Client: The target is DNA-directed RNA polymerase subunit Rpo5, from Thermoprotei.

Target sequence: MPRKSTTERKRKTKAEEVLEKVLNHELMPKAEVVPKDNVKALLRRLNAAPWQLPWIRSTDPLVRSLGAKPGDIIRIIRKSPTAGEIEVYRFVVPG

Starting minibinder: NERVDNLIFMAEVFENGYYDFDYEDYKGALRKIEEVEEEYKDDPVAKAKLEKMRKKMRAFVKANQ

Predicted complex (target, then binder):
């Protein structure tokens, strides 16, 4: 039987790089930490208090990926059937 | 009680000045603590935790008037 040596590249192709970026987006929603200086103005725009925000645990993979800490507020971009993209906010709690 | 613990943590964030909140925000936090305290009045452990935080937050609100 002929034996074929492996000549496979040790690095990813461009197509593989694009696929990885797509998969990372699908596994983790687009999100960012709201800067501390912006939180007061944000809550006033939302006409909301921080305790009205849903919570997210600091151990959540999304929170970890952002480097967010308990006490931070994160902005999450979601698809909505009627509005296209909407911004939702969560307060980071311990654990 | 996870909800009570999370609310207490949030009130501590107000108390330590992590954000640039004003007097109305602190009053709102106090009112929320009181609301949840009434909701859990039949749970003595939760009630005791909330009472402690309410007293602490009330003093903080007074100091930041």
């Amino acid at each position: 039987m002929p034996r074929k040596s492996t000549t496979e590249r040790k690095r990813k192709t461009k197509a593989e790089e694009v696929l990885e970026k797509v998969l990372n987006h699908e596994l983790m929603p687009k999100a960012e930490v709201v800067p501390k200086d912006n939180v007061k103005a944000l809550l006033r725009r939302l006409n909301a208090a921080p305790w009205q925000l849903p919570w997210i645990r600091s151990t959540d993979p999304l929170v970890r990926s952002l480097g967010a800490k308990p006490g931070d507020i994160i902005r999450i971009i979601r698809k909505s059937p009627t509005a296209g993209e909407i911004e939702v906010y969560r307060f980071v709690v311990p654990g | 009680n996870e909800r009570v613990d999370n609310l207490i943590f949030m009130a501590e964030v107000f108390e330590n000045g992590y954000y640039d909140f004003d007097y109305e925000d602190y009053k709102g936090a106090l009112r929320k603590i009181e609301e949840v305290e009434e909701e859990y009045k039949d749970d003595p452990v939760a009630k005791a935790k909330l009472e402690k935080m309410r007293k602490k937050m009330r003093a903080f609100v007074k100091a930041n008037q």

Consultant: Every structure and binding verdict here comes from computation, not experiment.

Client: The first candidate changes binder Val36 to Leu in helix 2, where valine makes no steady target contact. Does that improve binding, or is it a liability?

Consultant: It's a severe predicted liability, so the starting design remains our baseline, the best so far. No reliable bound arrangement emerges; leucine may disturb the binder's own packing.

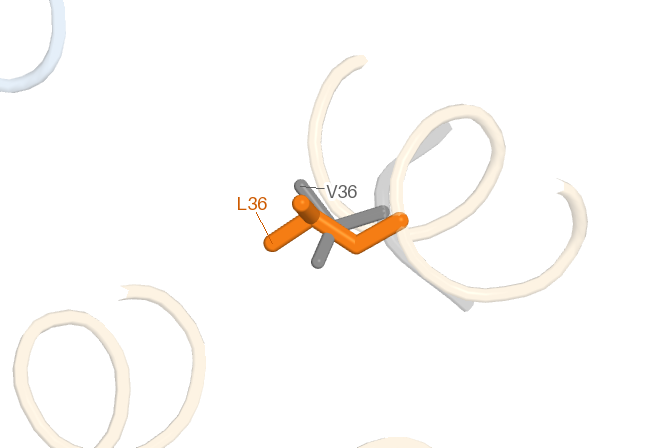
Val36 to Leu is overlaid on the earlier pose, old side chain gray and new orange, with no target residue (blue elsewhere) near enough to draw. These views use one predicted model apiece and draw its polar contacts as dashes; some don't hold up in repeat predictions, and the text doesn't count them.

Client: Gly28 in helix 2 grazes target Trp51. Give me a call on Gly28 to Leu: keep, cut, or indifferent?

Consultant: Cut; predicted binding worsens. Leucine does rest against Trp51, so the contacts don't explain the loss.

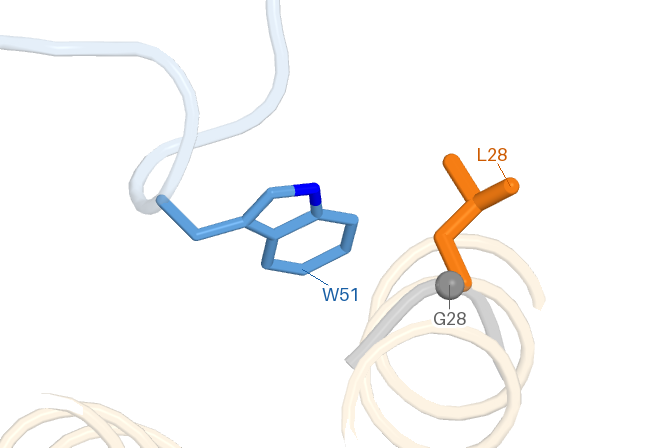
Gly28 to Leu is shown with target Trp51.

Client: The binder's loop residue Phe21 lies against target Leu43 and Pro50. Is the Phe21 to Arg version better than the baseline?

Consultant: No, it's predicted to be far poorer, with no dependable placement. That hydrophobic patch probably suits a ring better than a charge.

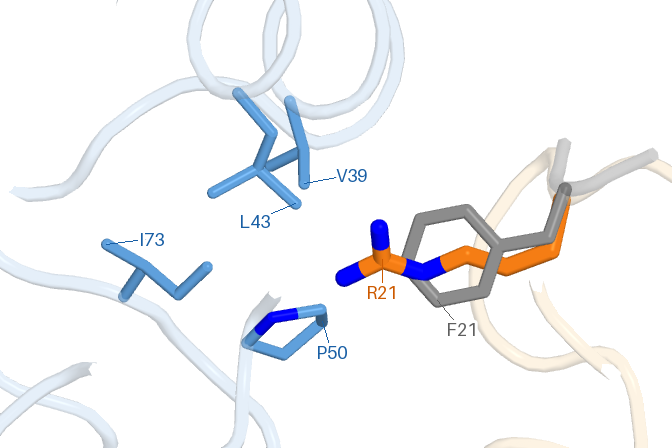
Phe21 to Arg is overlaid on the earlier pose near target Val39, Leu43, Pro50 and Ile73.

Client: Phe14 in helix 1 contacts target Pro50 and Trp51; Tyr18 in the loop touches target Lys36 and hydrogen-bonds to Asp72. Do Phe14 to Ile and Tyr18 to Lys together help or hurt?

Consultant: They improve predicted binding and become the baseline. Ile14 keeps both contacts, while Lys18 meets target Gly71 and forms a salt bridge with Asp72. Binder Asp25 gains a bridge to target Lys40, and binder Asp22 loses one to target Arg44. The new charge pairing may help, but neither replacement can be credited alone.

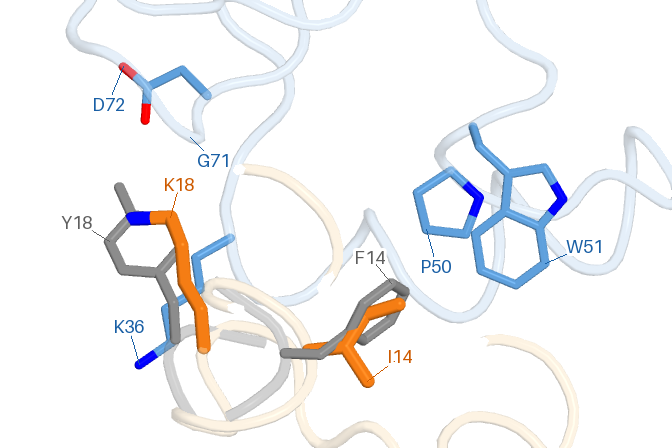
Phe14 to Ile and Tyr18 to Lys appear with target Lys36, Pro50, Trp51, Gly71 and Asp72.

Client: Ala29 and Lys32 in helix 2 both touch target Trp51. Ala29 to Gly with Lys32 to Met: keep, cut, or indifferent?

Consultant: Cut; modelled binding worsens sharply. Met32 still reaches Trp51, but Gly29 hardly does, and contacts shift elsewhere. Glycine may remove packing and loosen the helix, though its effect isn't isolated.

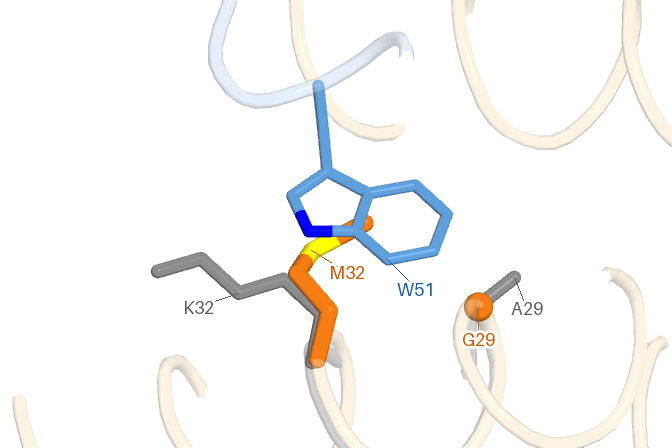
Ala29 to Gly and Lys32 to Met appear with target Trp51.

Client: Val13 in helix 1 contacts target Phe91, and binder Gly28 skims target Trp51. Does Val13 to Ile with Gly28 to Ile beat the baseline?

Consultant: No, it's a poorer binder in the prediction. Ile13 trades Phe91 for target Gly71, Ile28 meets Trp51, and salt bridges rearrange. Added bulk at 28 again accompanies a loss, but either replacement could be responsible.

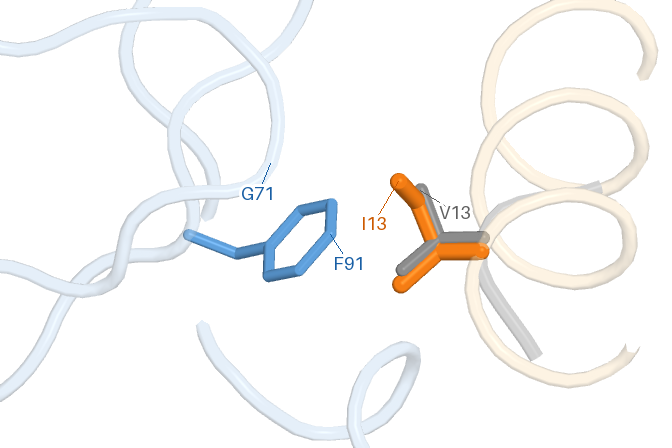
Val13 to Ile is shown with target Gly71 and Phe91.

Client: Glu2 in helix 1 lies against target Arg57 in a salt bridge. Is Glu2 to Lys an improvement or a liability?

Consultant: Neither; it's predicted to be neutral, and the baseline stays. Lysine puts a like charge near Arg57 but hydrogen-bonds to the backbone of target Pro94, which may compensate.

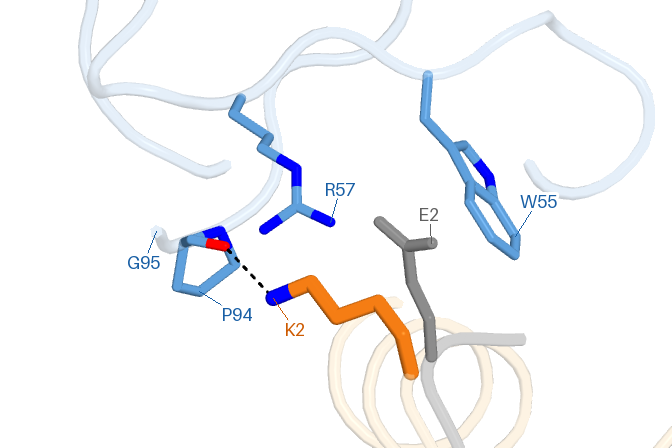
Glu2 to Lys appears with target Trp55, Arg57, Pro94 and Gly95.

Client: Phe9 in helix 1 nestles among target Pro70, Gly71, Phe91, Val93 and Pro94. What's your call on Phe9 to Trp?

Consultant: Cut; expected binding falls steeply, and no convincing complex forms. The site probably fits phenylalanine too closely to accept a double ring.

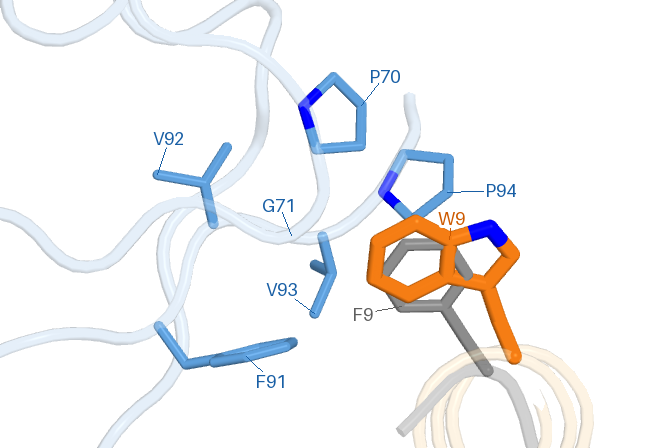
Phe9 to Trp appears with target Pro70, Gly71, Phe91, Val92, Val93 and Pro94.

Client: Asn6 in helix 1 touches target Trp55 and Val93, while the backbone of binder Asp20 hydrogen-bonds to target Lys40. Is the candidate with Asn6 to Tyr and Asp20 to Trp better than the baseline?

Consultant: No, it's predicted to be much poorer, and its position is uncertain. Either large aromatic could crowd the interface, or tryptophan could reshape the loop.

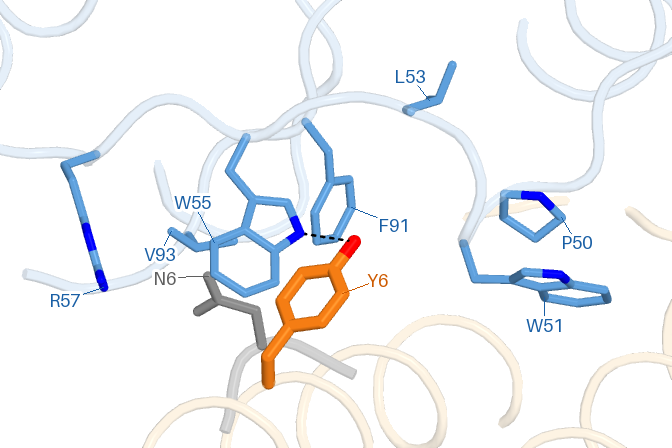
Asn6 to Tyr appears with target residues including Trp55, Arg57, Phe91 and Val93.

Client: In helix 2, Asp25 pairs with target Lys40 and Ala29 touches target Trp51. Do Asp25 to Thr and Ala29 to Pro improve binding, or are they a liability?

Consultant: They're a major computed liability, leaving no trustworthy pose. Threonine removes a charge and proline tends to break helices, so both are plausible causes.

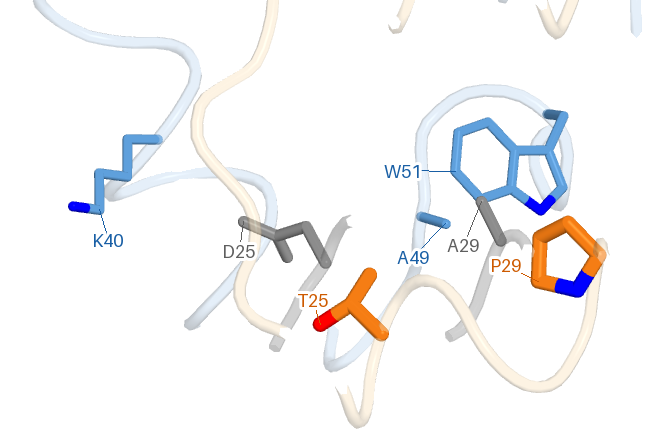
Asp25 to Thr and Ala29 to Pro appear with target Lys40, Ala49 and Trp51.

Client: Binder Lys32 rests on target Trp51. Lys32 to Tyr: keep, cut, or indifferent?

Consultant: Cut; predicted binding worsens. Tyrosine still contacts Trp51, but binder Asp25 loses its bridge to target Lys40. The ring may fit less comfortably than a flexible chain.

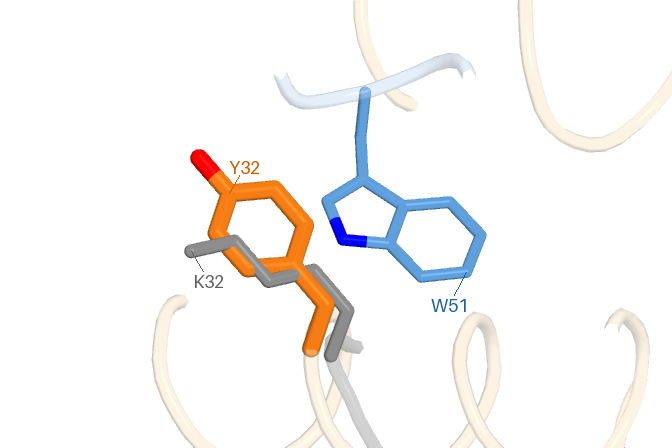
Lys32 to Tyr is shown with target Trp51.

Client: Met10 in helix 1 contacts target Trp51, Trp55 and Phe91. Does Met10 to Tyr make a better binder than the baseline?

Consultant: No, it's modelled as poorer. Tyrosine touches target Pro50 and Trp51 but misses Trp55 and Phe91, and binder Val13, Ile14 and Tyr19 also lose contacts. The rigid ring may push its neighbours out of place.

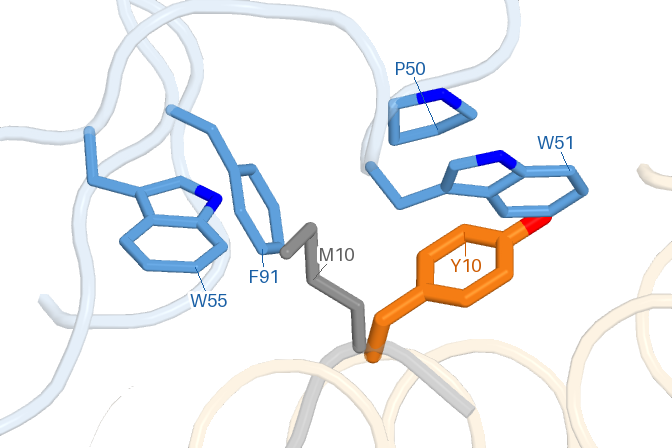
Met10 to Tyr appears with target Pro50, Trp51, Trp55 and Phe91.

Client: Asp22 in the binder's loop pairs with target Lys40, and binder Gly28 brushes target Trp51. Do Asp22 to Arg and Gly28 to Leu help or hurt?

Consultant: They hurt predicted binding badly, and no reliable pose remains. Leucine alone is unfavorable on the starting design; arginine probably adds repulsion from target Lys40 and Arg44.

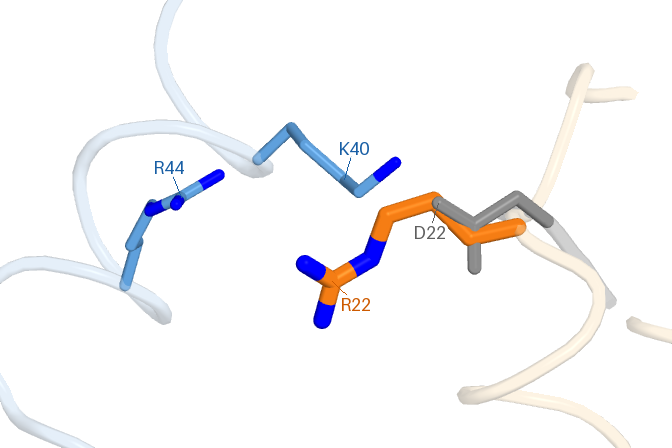
Asp22 to Arg is overlaid on the earlier pose near target Lys40 and Arg44.

Client: Asn16 in helix 1 has no lasting target contact. Give me a call on Asn16 to Ser.

Consultant: Keep; predicted binding improves, making this the baseline. Serine has no steady contact either. Binder Asp22 regains its bridge to target Arg44, while binder Met10 and Asp25 lose target Trp55 and Lys40, respectively. These shifts don't clearly explain the gain, which may be indirect.

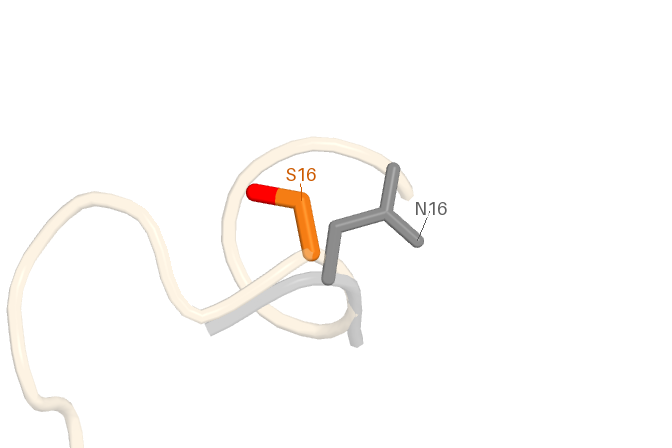
Asn16 to Ser is shown with no target residue near enough to draw.

Client: Tyr19 in the binder's loop touches target Lys36, Val39 and Gly71, hydrogen-bonding to that glycine's backbone. Is the Tyr19 to Gln version better than the baseline?

Consultant: No, it's expected to bind far more poorly. Glutamine keeps the hydrogen bond and Lys36 contact but loses the other packing. Binder Lys18 and Asp20 also lose their bonds to target Asp72 and Lys40, suggesting that the ring braces the loop.

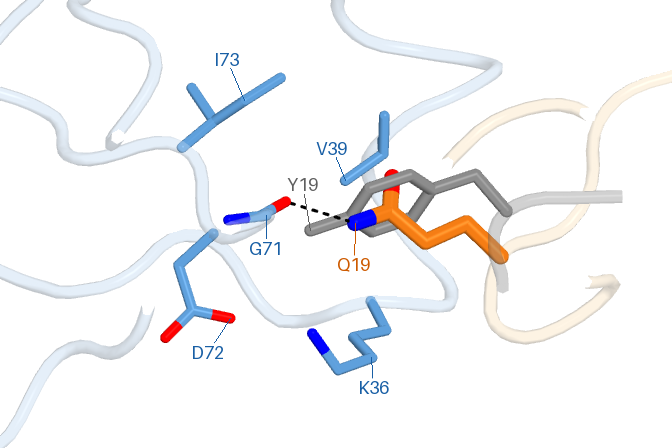
Tyr19 to Gln appears with target Lys36, Val39, Gly71, Asp72 and Ile73.

Client: Binder Met10 now touches target Pro50, Trp51 and Phe91, and binder Ala29 meets the same tryptophan. Are Met10 to Ile and Ala29 to Met an improvement or a liability?

Consultant: They improve computed binding and become the baseline. Both positions keep their partners, and binder Leu7 now reaches Trp51. The pair may enclose that ring more snugly, though their contributions aren't separated.

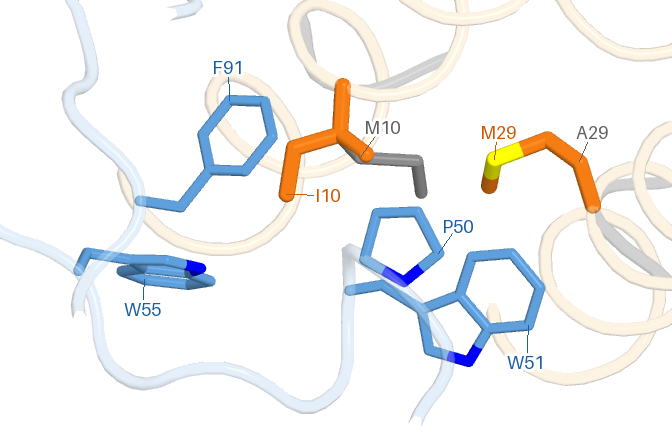
Met10 to Ile and Ala29 to Met appear with target Pro50, Trp51, Trp55 and Phe91.

Client: Binder Ile10 sits against target Pro50, Trp51 and Phe91. Ile10 to Val: keep, cut, or indifferent?

Consultant: Indifferent; predicted binding is about flat, so isoleucine stays. Valine holds the same partners, suggesting a smaller branched side chain suffices.

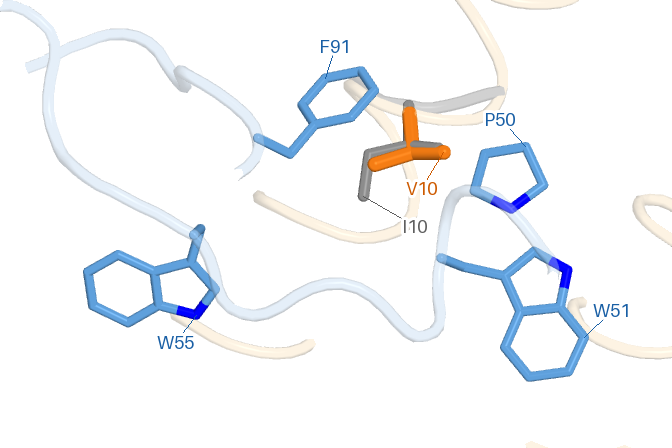
Ile10 to Val appears with target Pro50, Trp51, Trp55 and Phe91.

Client: Which candidate is best overall?

Consultant: The one carrying Met10 to Ile, Phe14 to Ile, Asn16 to Ser, Tyr18 to Lys and Ala29 to Met. It is predicted to bind far better than the start, with a confidently modelled interface.

Final sequence: NERVDNLIFIAEVIESGKYDFDYEDYKGMLRKIEEVEEEYKDDPVAKAKLEKMRKKMRAFVKANQ

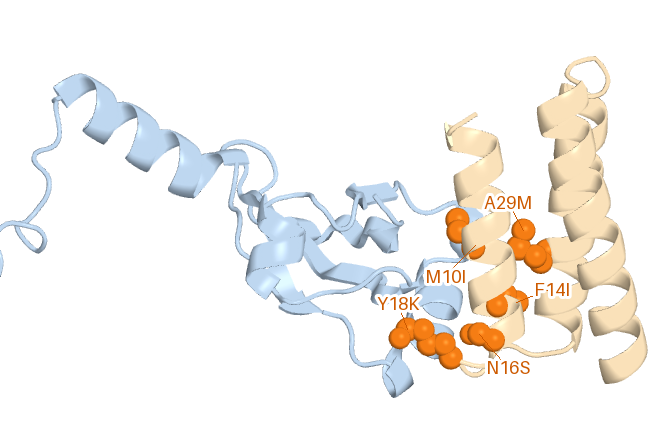
The final complex shows the target pale blue, the binder pale orange, and side chains changed from the start as orange spheres.

Client: What does this target want from a binder?

Consultant: The predictions favor closely fitted hydrophobic side chains on helix 1: Phe9 against target Pro70, Phe91, Val93 and Pro94, Val13 against Phe91, and isoleucine or valine at 10 with Ile14 against target Pro50 and Trp51. Binder Leu7, Met29 and Lys32 also surround Trp51.

In the binder's loop, they favor aromatic Tyr19 against target Val39 and Gly71, and Phe21 against target Leu43 and Pro50. The best candidate also matches charges, with Lys18 facing target Asp72 and Asp22 facing target Lys40 and Arg44, and has serine at 16, just before the loop.

They disfavor larger aromatics at binder positions 9, 10 and 32, bulk at 28 and leucine at 36, as well as losing the rings at 19 and 21. Glycine or proline at 29 and a positive charge at 22 also look risky, though that evidence comes only from paired replacements.